Edits to a minibinder against a bacterial IS200-like transposase

The target was a bacterial transposase IS200-like domain-containing protein.

Target sequence: MELQRGRNSVYNIAYHIVWCVKYRKPLLTGRVTKHLEDLLYQIARDNGFTIETIEIMPDHVHLFVRTTPNHLVASMVKVLKGVSARFLFKEFPELKEELWGGHLWNPSYYVGTIGHISEEAVKKYIETQKAGDKNAAPARVH

Starting minibinder sequence: EYVELDLGDGRIAYIPAEAKEFFDEEKDKGKEIPAKYDKKNKIIIIEYKNKKLYLSEDEAFILEVAGFSLIFQ

The predicted pose of the binder on its target:
């Protein structure tokens, strides 16, 4: 990961974002997952923020996003979820058979702000998220 | 309707508005939260001050990611 300019701490804001498939349905598998990953990277590029890593589980998504002060977190989540849902339903119309009401994602989400961090700390955080994600997302609620 | 719950240290959970008061109080306690799971309706029920708070499985998942510990009875 490359820090933007290195001299302006506001340019290096990192977020951990988590959201869930509606009803926690395990629909993010196979070609759906591959396509979603491509979509999320494209959405980030088109909107001027950087996804450092994506971890897609069958029923939820983890993102590590780096951005500038010109991006509101709620706006980033809205565009990531909204655009990705629209294009996934277009590419995989069969998903609508599983999702009543035409909503891919649950409205709730989590955001953790890492704040202003060194390049080493960001790299370590990313590695921890990839390795430890199975413990951060409870698989059983019932 | 959904609202932001400020968890401190730059952490936020976007959750149902009716859940905000309870979790806002609980975030500083760090205690396990007793919950019941209605398997038929796939709803989580939390009793709080003689009231019942209802959560979907999705919402309960986000709250556990946010650091709340739901203990099912």
């Amino acid at each position: 990961m490359e820090l933007q300019r290195g001299r302006n701490s506001v340019y290096n804001i990192a977020y951990h974002i988590v959201w869930c498939v509606k009803y926690r349905k395990p629909l993010l598998t196979g070609r759906v997952t591959k396509h979603l990953e491509d979509l999320l990277y494209q959405i980030a590029r088109d909107n001027g923020f950087t996804i450092e890593t994506i971890e897609i589980m069958p029923d939820h998504v983890h993102l590590f996003v780096r951005t500038t002060p010109n991006h509101l977190v709620a706006s980033m989540v809205k565009v990531l979820k909204g655009v990705s849902a629209r294009f996934l339903f277009k590419e995989f119309p069969e998903l609508k058979e599983e999702l009543w009401g035409g909503h891919l994602w649950n409205p709730s989400y989590y955001v953790g702000t890492i704040g202003h961090i060194s390049e080493e700390a960001v790299k370590k955080y990313i590695e921890t998220q990839k390795a430890g994600d199975k413990n951060a997302a409870p698989a059983r609620v019932h | 309707e959904y609202v932001e719950l400020d968890l401190g240290d730059g952490r936020i959970a976007y959750i149902p508005a009716e859940a905000k008061e309870f979790f806002d109080e609980e975030k500083d306690k760090g205690k396990e939260i007793p919950a019941k799971y209605d398997k038929k309706n796939k709803i989580i029920i939390i009793e709080y001050k003689n009231k019942k708070l209802y959560l979907s499985e999705d919402e309960a998942f986000i709250l556990e990611v946010a650091g709340f510990s739901l203990i099912f009875q």

All structures and all effects on binding were computed predictions rather than measurements.

The first candidate carried Lys39Glu, and its computed binding went up relative to the starting design, making it the reference. The edit reversed a charge in a binder loop. Neither lysine nor glutamate made a lasting contact with the target there, so the contacts did not explain the gain.

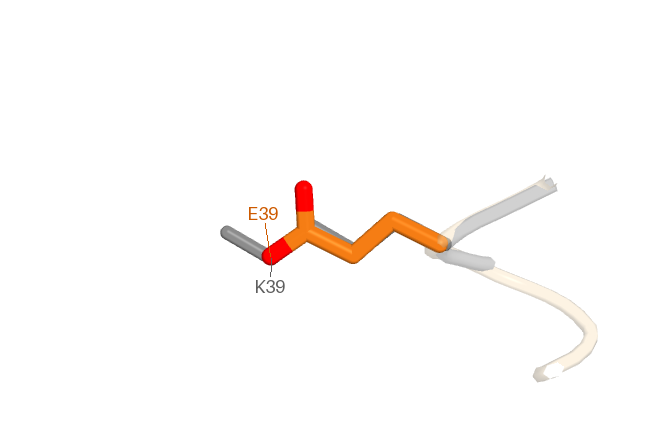
Lys39Glu is shown with the old binder laid onto the new pose, the old side chain gray and the new one orange; target residues, blue in close-ups, are too distant to appear. Only one of the repeated predictions is pictured each time, with dashes for its possible hydrogen bonds; the description keeps to bonds found in a majority of the models.

With Glu59Leu + Phe61Gln, predicted binding was far weaker, and the binder could not be placed reliably on the target. Both positions lay in its second helix, where Phe61 had rested against target Cys20, Arg24 and His60, while Glu59 had only grazed target Asn106 and Ser108. Losing the aromatic ring was a plausible cause, although the edits were not separated.

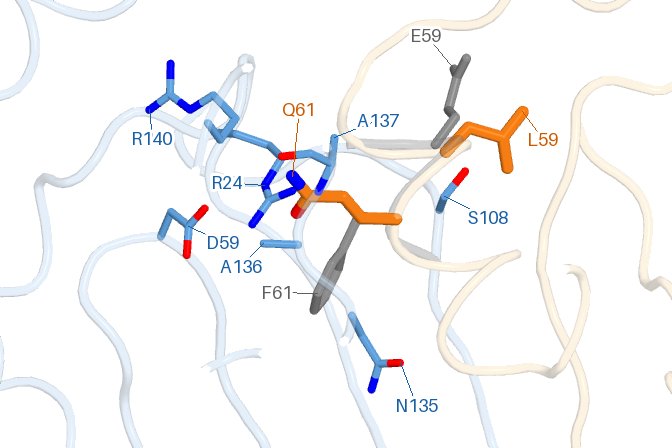
Glu59Leu + Phe61Gln is overlaid on the earlier pose, near target Arg24, Ser108 and Ala137.

Ala13Ile was predicted to impair binding severely and left no dependable model of the complex. The alanine, in the binder's second strand, had lightly touched target Tyr109 and Tyr110. Its neighbours on both sides formed backbone hydrogen bonds with that target strand, so a bulky, branched side chain may have disturbed the pairing.

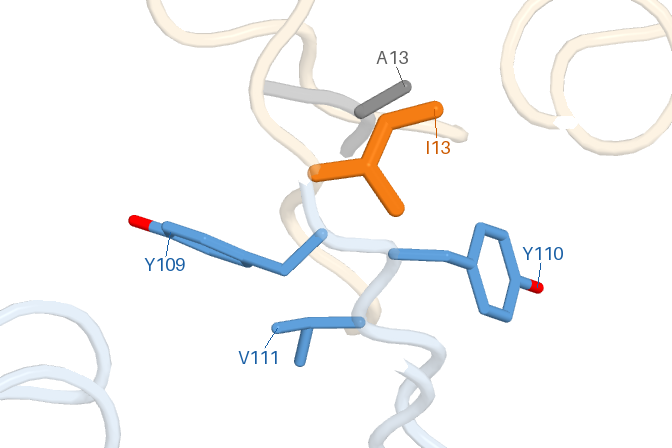
Ala13Ile is overlaid on the earlier pose, beside target Tyr109, Tyr110 and Val111.

The candidate with Asp58Tyr + Phe61Ser was far inferior by the score, and its position on the target was uncertain. In the reference, Asp58 of the second helix had hydrogen-bonded to target Asn106 and to the backbone of target Tyr23. The pair replaced this compact acceptor with a large ring and also removed the packing surface of binder Phe61; either change could have contributed.

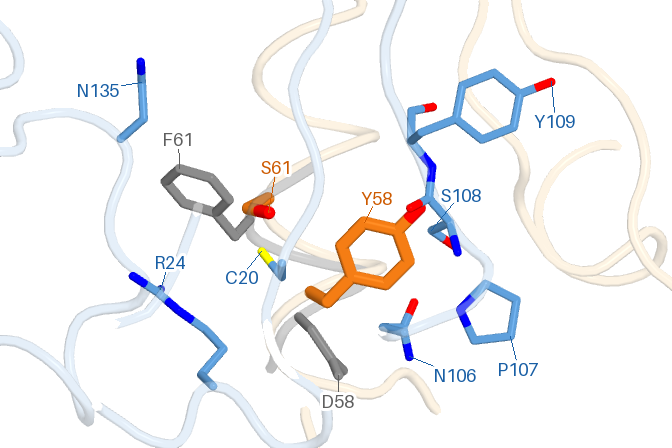
Asp58Tyr + Phe61Ser is overlaid on the earlier pose, with target Cys20, Arg24 and Asn106.

Tyr2Phe, in the binder's first strand, lowered predicted affinity. Tyrosine had leaned on target Pro107, and phenylalanine met both Pro107 and Ser108. Since the packing survived, the missing hydroxyl appeared to matter, though it had made no identified hydrogen bond to the target.

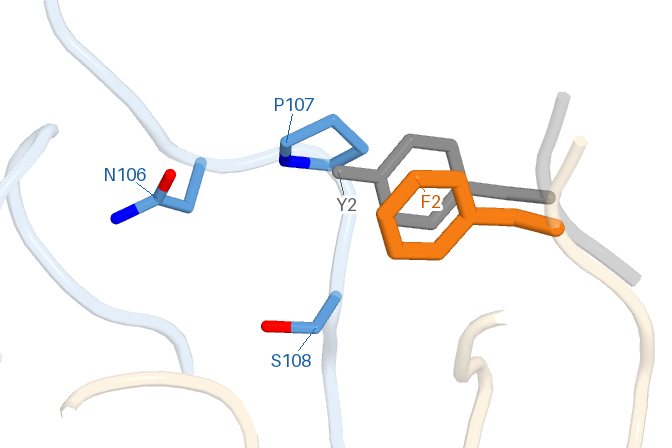
Tyr2Phe is shown beside target Asn106, Pro107 and Ser108.

Computed binding went down sharply with Tyr37Thr, for which no reliable bound arrangement emerged. Tyr37 sat in the binder's third strand and had no persistent contact with the target, so the contacts offered no explanation. The large ring may have supported the binder's own fold.

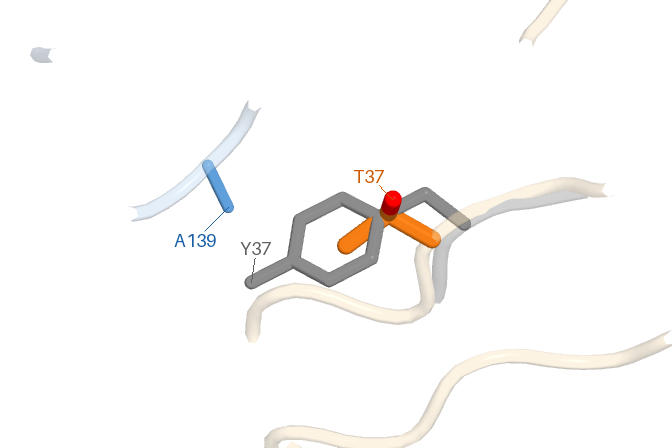
Tyr37Thr is overlaid on the earlier pose, near target Ala139.

Ile15Asn + Val65Leu gave much lower predicted affinity and no trustworthy placement. Ile15, in the second strand, had only brushed target Ser108, whereas Val65, in the second helix, had sat against target Val18 and Tyr110. A polar residue might have unsettled the strand, or the longer leucine might have crowded the interface; the two effects could not be told apart.

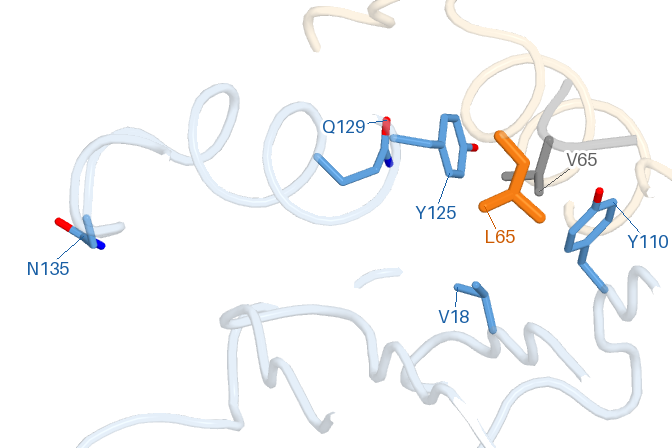
Val65Leu is shown with target Val18, Tyr110, Tyr125 and Gln129.

For Asp9Thr + Ile62Val, predicted binding was far weaker, and the complex was poorly defined. Binder Asp9, in a loop, had made marginal contact with target Thr113. Ile62, in the second helix, had fitted against target Val18, Ser108, Tyr109 and Tyr110. Shortening such a central side chain could have loosened the fit, but that edit was not tested alone.

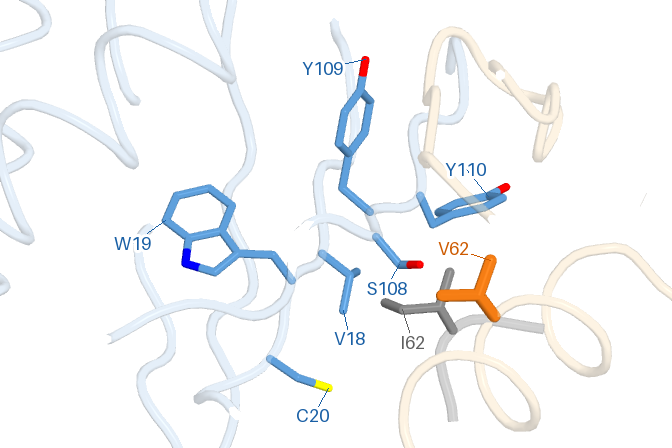
Ile62Val is overlaid on the earlier pose, among target Val18, Ser108, Tyr109 and Tyr110.

Ile12Phe + Tyr14Phe was predicted to improve binding, and both edits joined Lys39Glu in the reference. These second-strand positions kept their backbone hydrogen bonds to the target. Ile12 had packed only against target Val111, while Phe12 also reached target Val73 and Tyr109. Phe14 stayed against target Tyr109 but gave up the tyrosine's contact with Pro107. Elsewhere, binder Leu7 met target Tyr110, and the backbone of binder Asp9 bonded to target Thr113. Wider nonpolar coverage was a likely benefit, though neither edit could be credited individually.

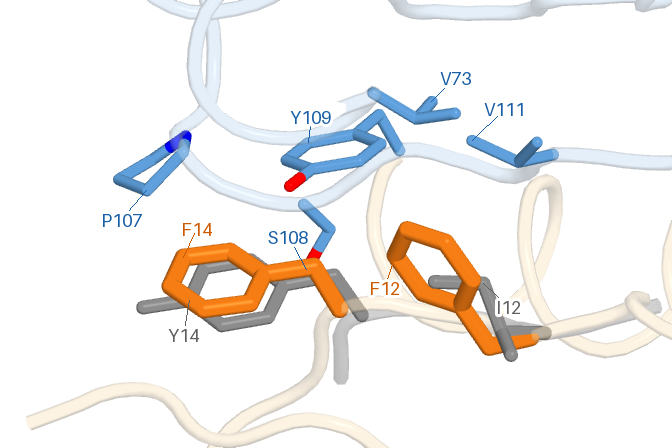
Ile12Phe + Tyr14Phe is shown with target Val73, Pro107, Tyr109 and Val111.

Against this new reference, Ile15Lys was far inferior by the score and yielded no credible bound position. The second-strand isoleucine had scarcely touched target Ser108, too little to account for the loss. Both polar replacements tried here accompanied large declines, suggesting that the binder's own packing needed a hydrophobic residue.

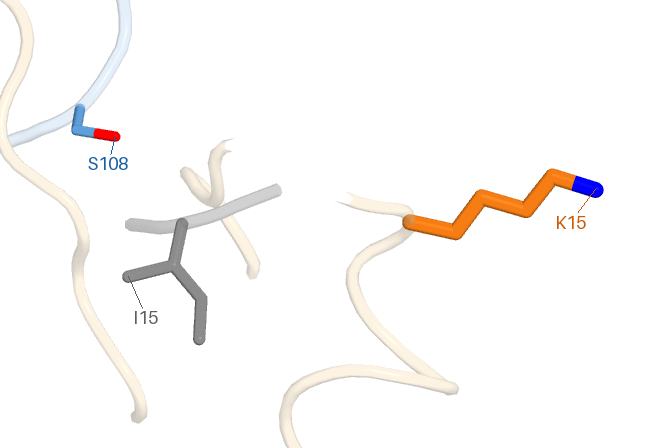
Ile15Lys is overlaid on the earlier pose, next to target Ser108.

Phe14His sent computed binding far down. Histidine retained the strand's backbone bonds to target Ser108 and Tyr109, as well as the packing against Tyr109. Binder Arg11 gained contact with target Tyr110, but binder Asp9 lost its bond to target Thr113 and binder Asp58 left target Arg24. The smaller, more polar ring was probably a poorer partner for Tyr109.

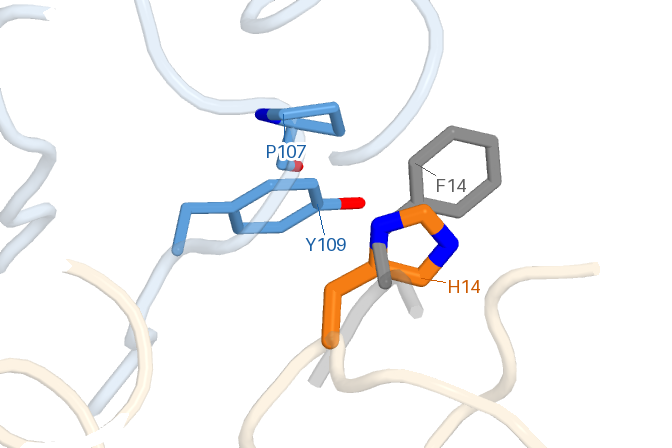
Phe14His is shown beside target Pro107 and Tyr109.

Predicted affinity was much lower with Arg11Phe, also in the second strand. Arginine had lain against target Gly112, and phenylalanine additionally touched target Thr113, His116 and Ile117. Meanwhile, the bond from binder Asp9 to Thr113 disappeared. The rigid ring may have displaced the adjoining binder loop, or the charge may have mattered; extra contacts did not compensate.

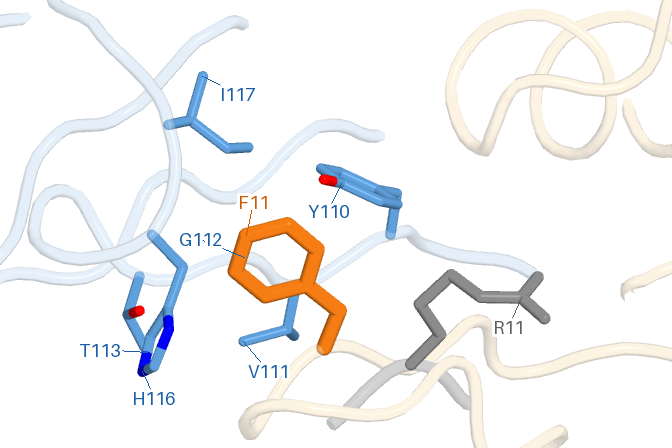
Arg11Phe is shown with target Gly112, Thr113, His116 and Ile117.

Asp58Ile made predicted binding far weaker. From the second helix, isoleucine still packed against target Cys20, Arg24 and Asn106, and also against Tyr23, but the aspartate's hydrogen bonds to the Tyr23 backbone and Asn106 were gone. Binder Glu59 gained a bond to target Ser108 and binder Phe61 reached target Val18, while binder Ile62 lost touch with Ser108. The exposed backbone of the target loop seemed to require a polar partner.

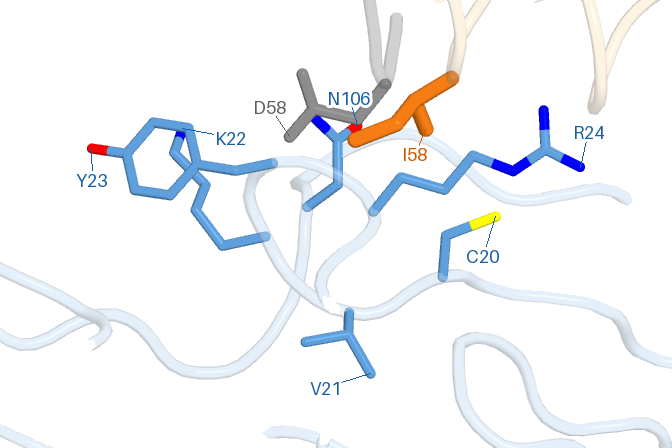
Asp58Ile is shown among target Cys20, Tyr23, Arg24 and Asn106.

The candidate with Ala66Leu, in the second helix, was inferior by the score. Both side chains touched target Tyr110, but binder Leu7, Asp9 and Phe12 lost their respective contacts with target Tyr110, Thr113 and Val73. In exchange, binder Gly10 formed a backbone bond with Thr113 and binder Arg11 met Tyr110. The added bulk probably shifted the neighbouring binder strands.

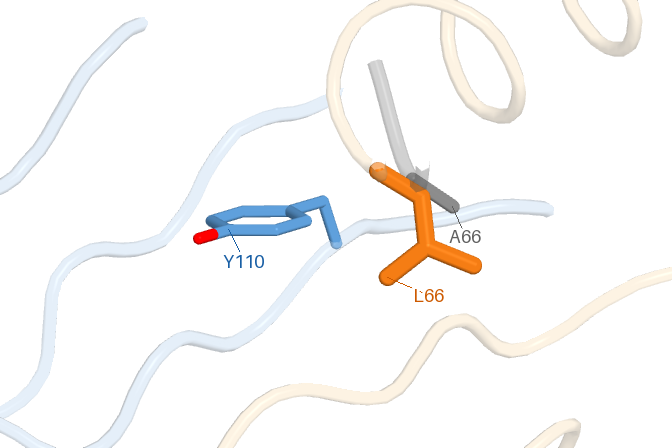
Ala66Leu is shown against target Tyr110.

Tyr2Leu was predicted to impair binding greatly. Leucine kept the first strand's contacts with target Pro107 and Ser108 and added Tyr109. Binder Gly10, Arg11 and Phe14 also gained contacts, but binder Phe12 came away from target Val73 and Tyr109, and binder Asp9 lost its bond to target Thr113. Together with the milder decline for phenylalanine, this suggested that both the ring and the hydroxyl of Tyr2 were useful.

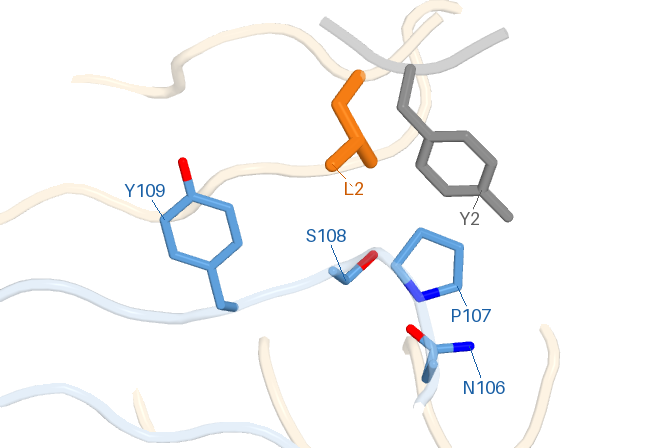
Tyr2Leu is shown with target Pro107, Ser108 and Tyr109.

Ala35Val left computed binding about unchanged and was not carried forward. Neither residue at this third-strand position engaged the target steadily, consistent with a modest increase in size being tolerated away from the interface.

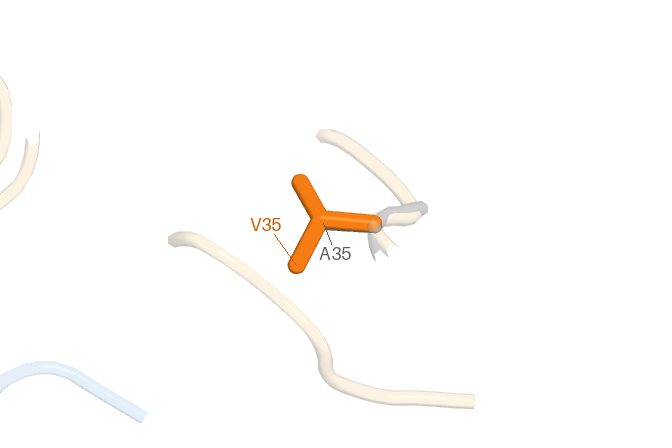
Ala35Val is shown with the old binder laid onto the new pose and no target residue close enough to draw.

With Phe14Asn, predicted affinity was lower. Asparagine preserved the strand's backbone bonds and the contact with target Tyr109, and added a hydrogen bond to the backbone of target Pro107. That bond apparently did not make up for the phenyl ring. The result agreed with histidine in disfavouring smaller polar residues, although the local contacts did not explain why asparagine cost less.

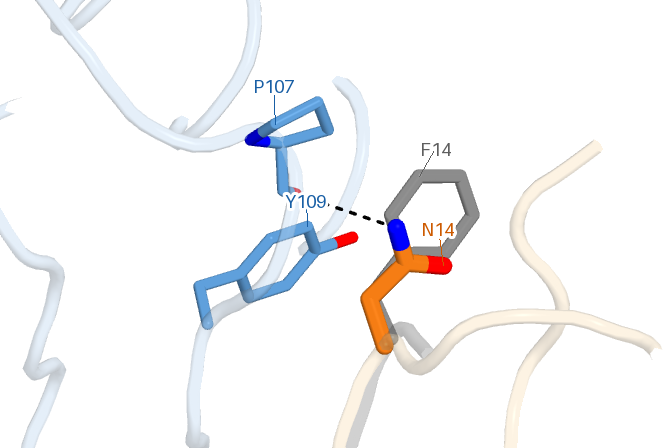
Phe14Asn is shown beside target Pro107 and Tyr109.

Val65Ile was roughly level with the reference by the score, so valine was retained. Isoleucine kept the second helix against target Tyr110 but lost the contact with target Val18. The extra carbon brought no evident advantage.

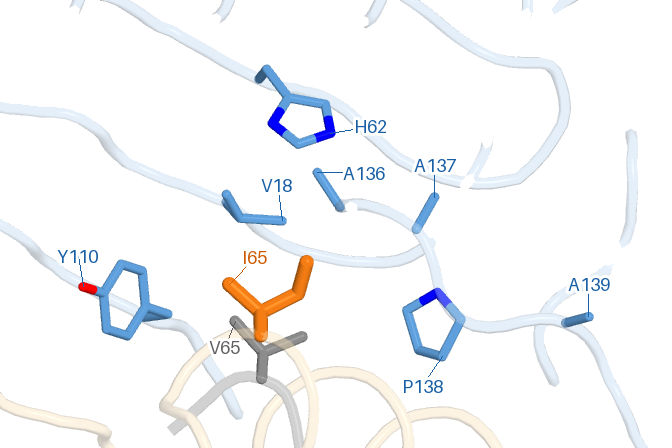
Val65Ile is shown with target Val18, His62, Tyr110 and Pro138.

Glu59Asp made predicted binding stronger, and this candidate became the reference. Where glutamate had only skimmed target Asn106 and Ser108, aspartate hydrogen-bonded to both from the second helix. Binder Asp58 lost its bond to Asn106, and the backbone of binder Phe14 lost its bond to Ser108. The shorter side chain presumably held the same charge in a better position, outweighing those losses.

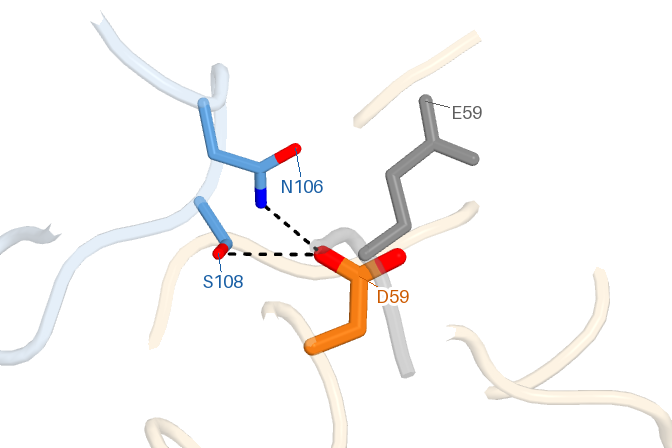
Glu59Asp is shown with target Asn106 and Ser108.

The best design overall combined Lys39Glu + Ile12Phe + Tyr14Phe + Glu59Asp. Its predicted binding was far stronger than that of the starting design, and its interface was modelled with confidence.

Final sequence: EYVELDLGDGRFAFIPAEAKEFFDEEKDKGKEIPAKYDEKNKIIIIEYKNKKLYLSEDDAFILEVAGFSLIFQ

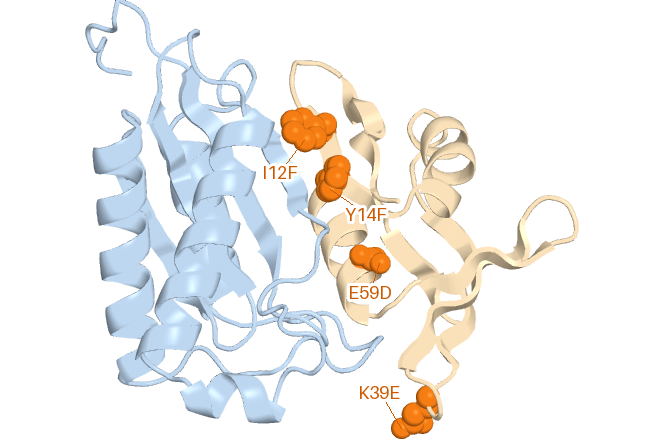
The whole final complex is shown with the target pale blue, the binder pale orange and the side chains that differ from the start as orange spheres.

The predictions favoured a binder that paired its second strand with the backbone of target Tyr109 and Val111 and covered the adjacent surface with nonpolar rings. Phenylalanines at binder positions 12 and 14, introduced together, filled that role, flanked by Arg11, a small Ala13 and a hydrophobic Ile15. Tyrosine was the preferred residue at binder position 2, against target Pro107 and Ser108.

On the second helix, the predictions favoured short acidic side chains at positions 58 and 59, the first bonding to the backbone of target Tyr23 and Arg24 and the second to target Asn106 and Ser108. The best design also kept a hydrophobic face, with binder Phe61 against target Cys20, Arg24 and His60, binder Ile62 and Val65 against target Val18 and Tyr110, and a small residue at position 66. Evidence for positions 61 and 62 came only from paired edits.

The binder changes to avoid, according to the predictions, were added bulk at 13 or 66, histidine or asparagine at 14, lysine at 15, hydrophobic replacement of Arg11 or Asp58, and loss of the tyrosine at 2 or 37. Additional contacts were not enough to raise computed binding, since several candidates gained them and still fell below the reference.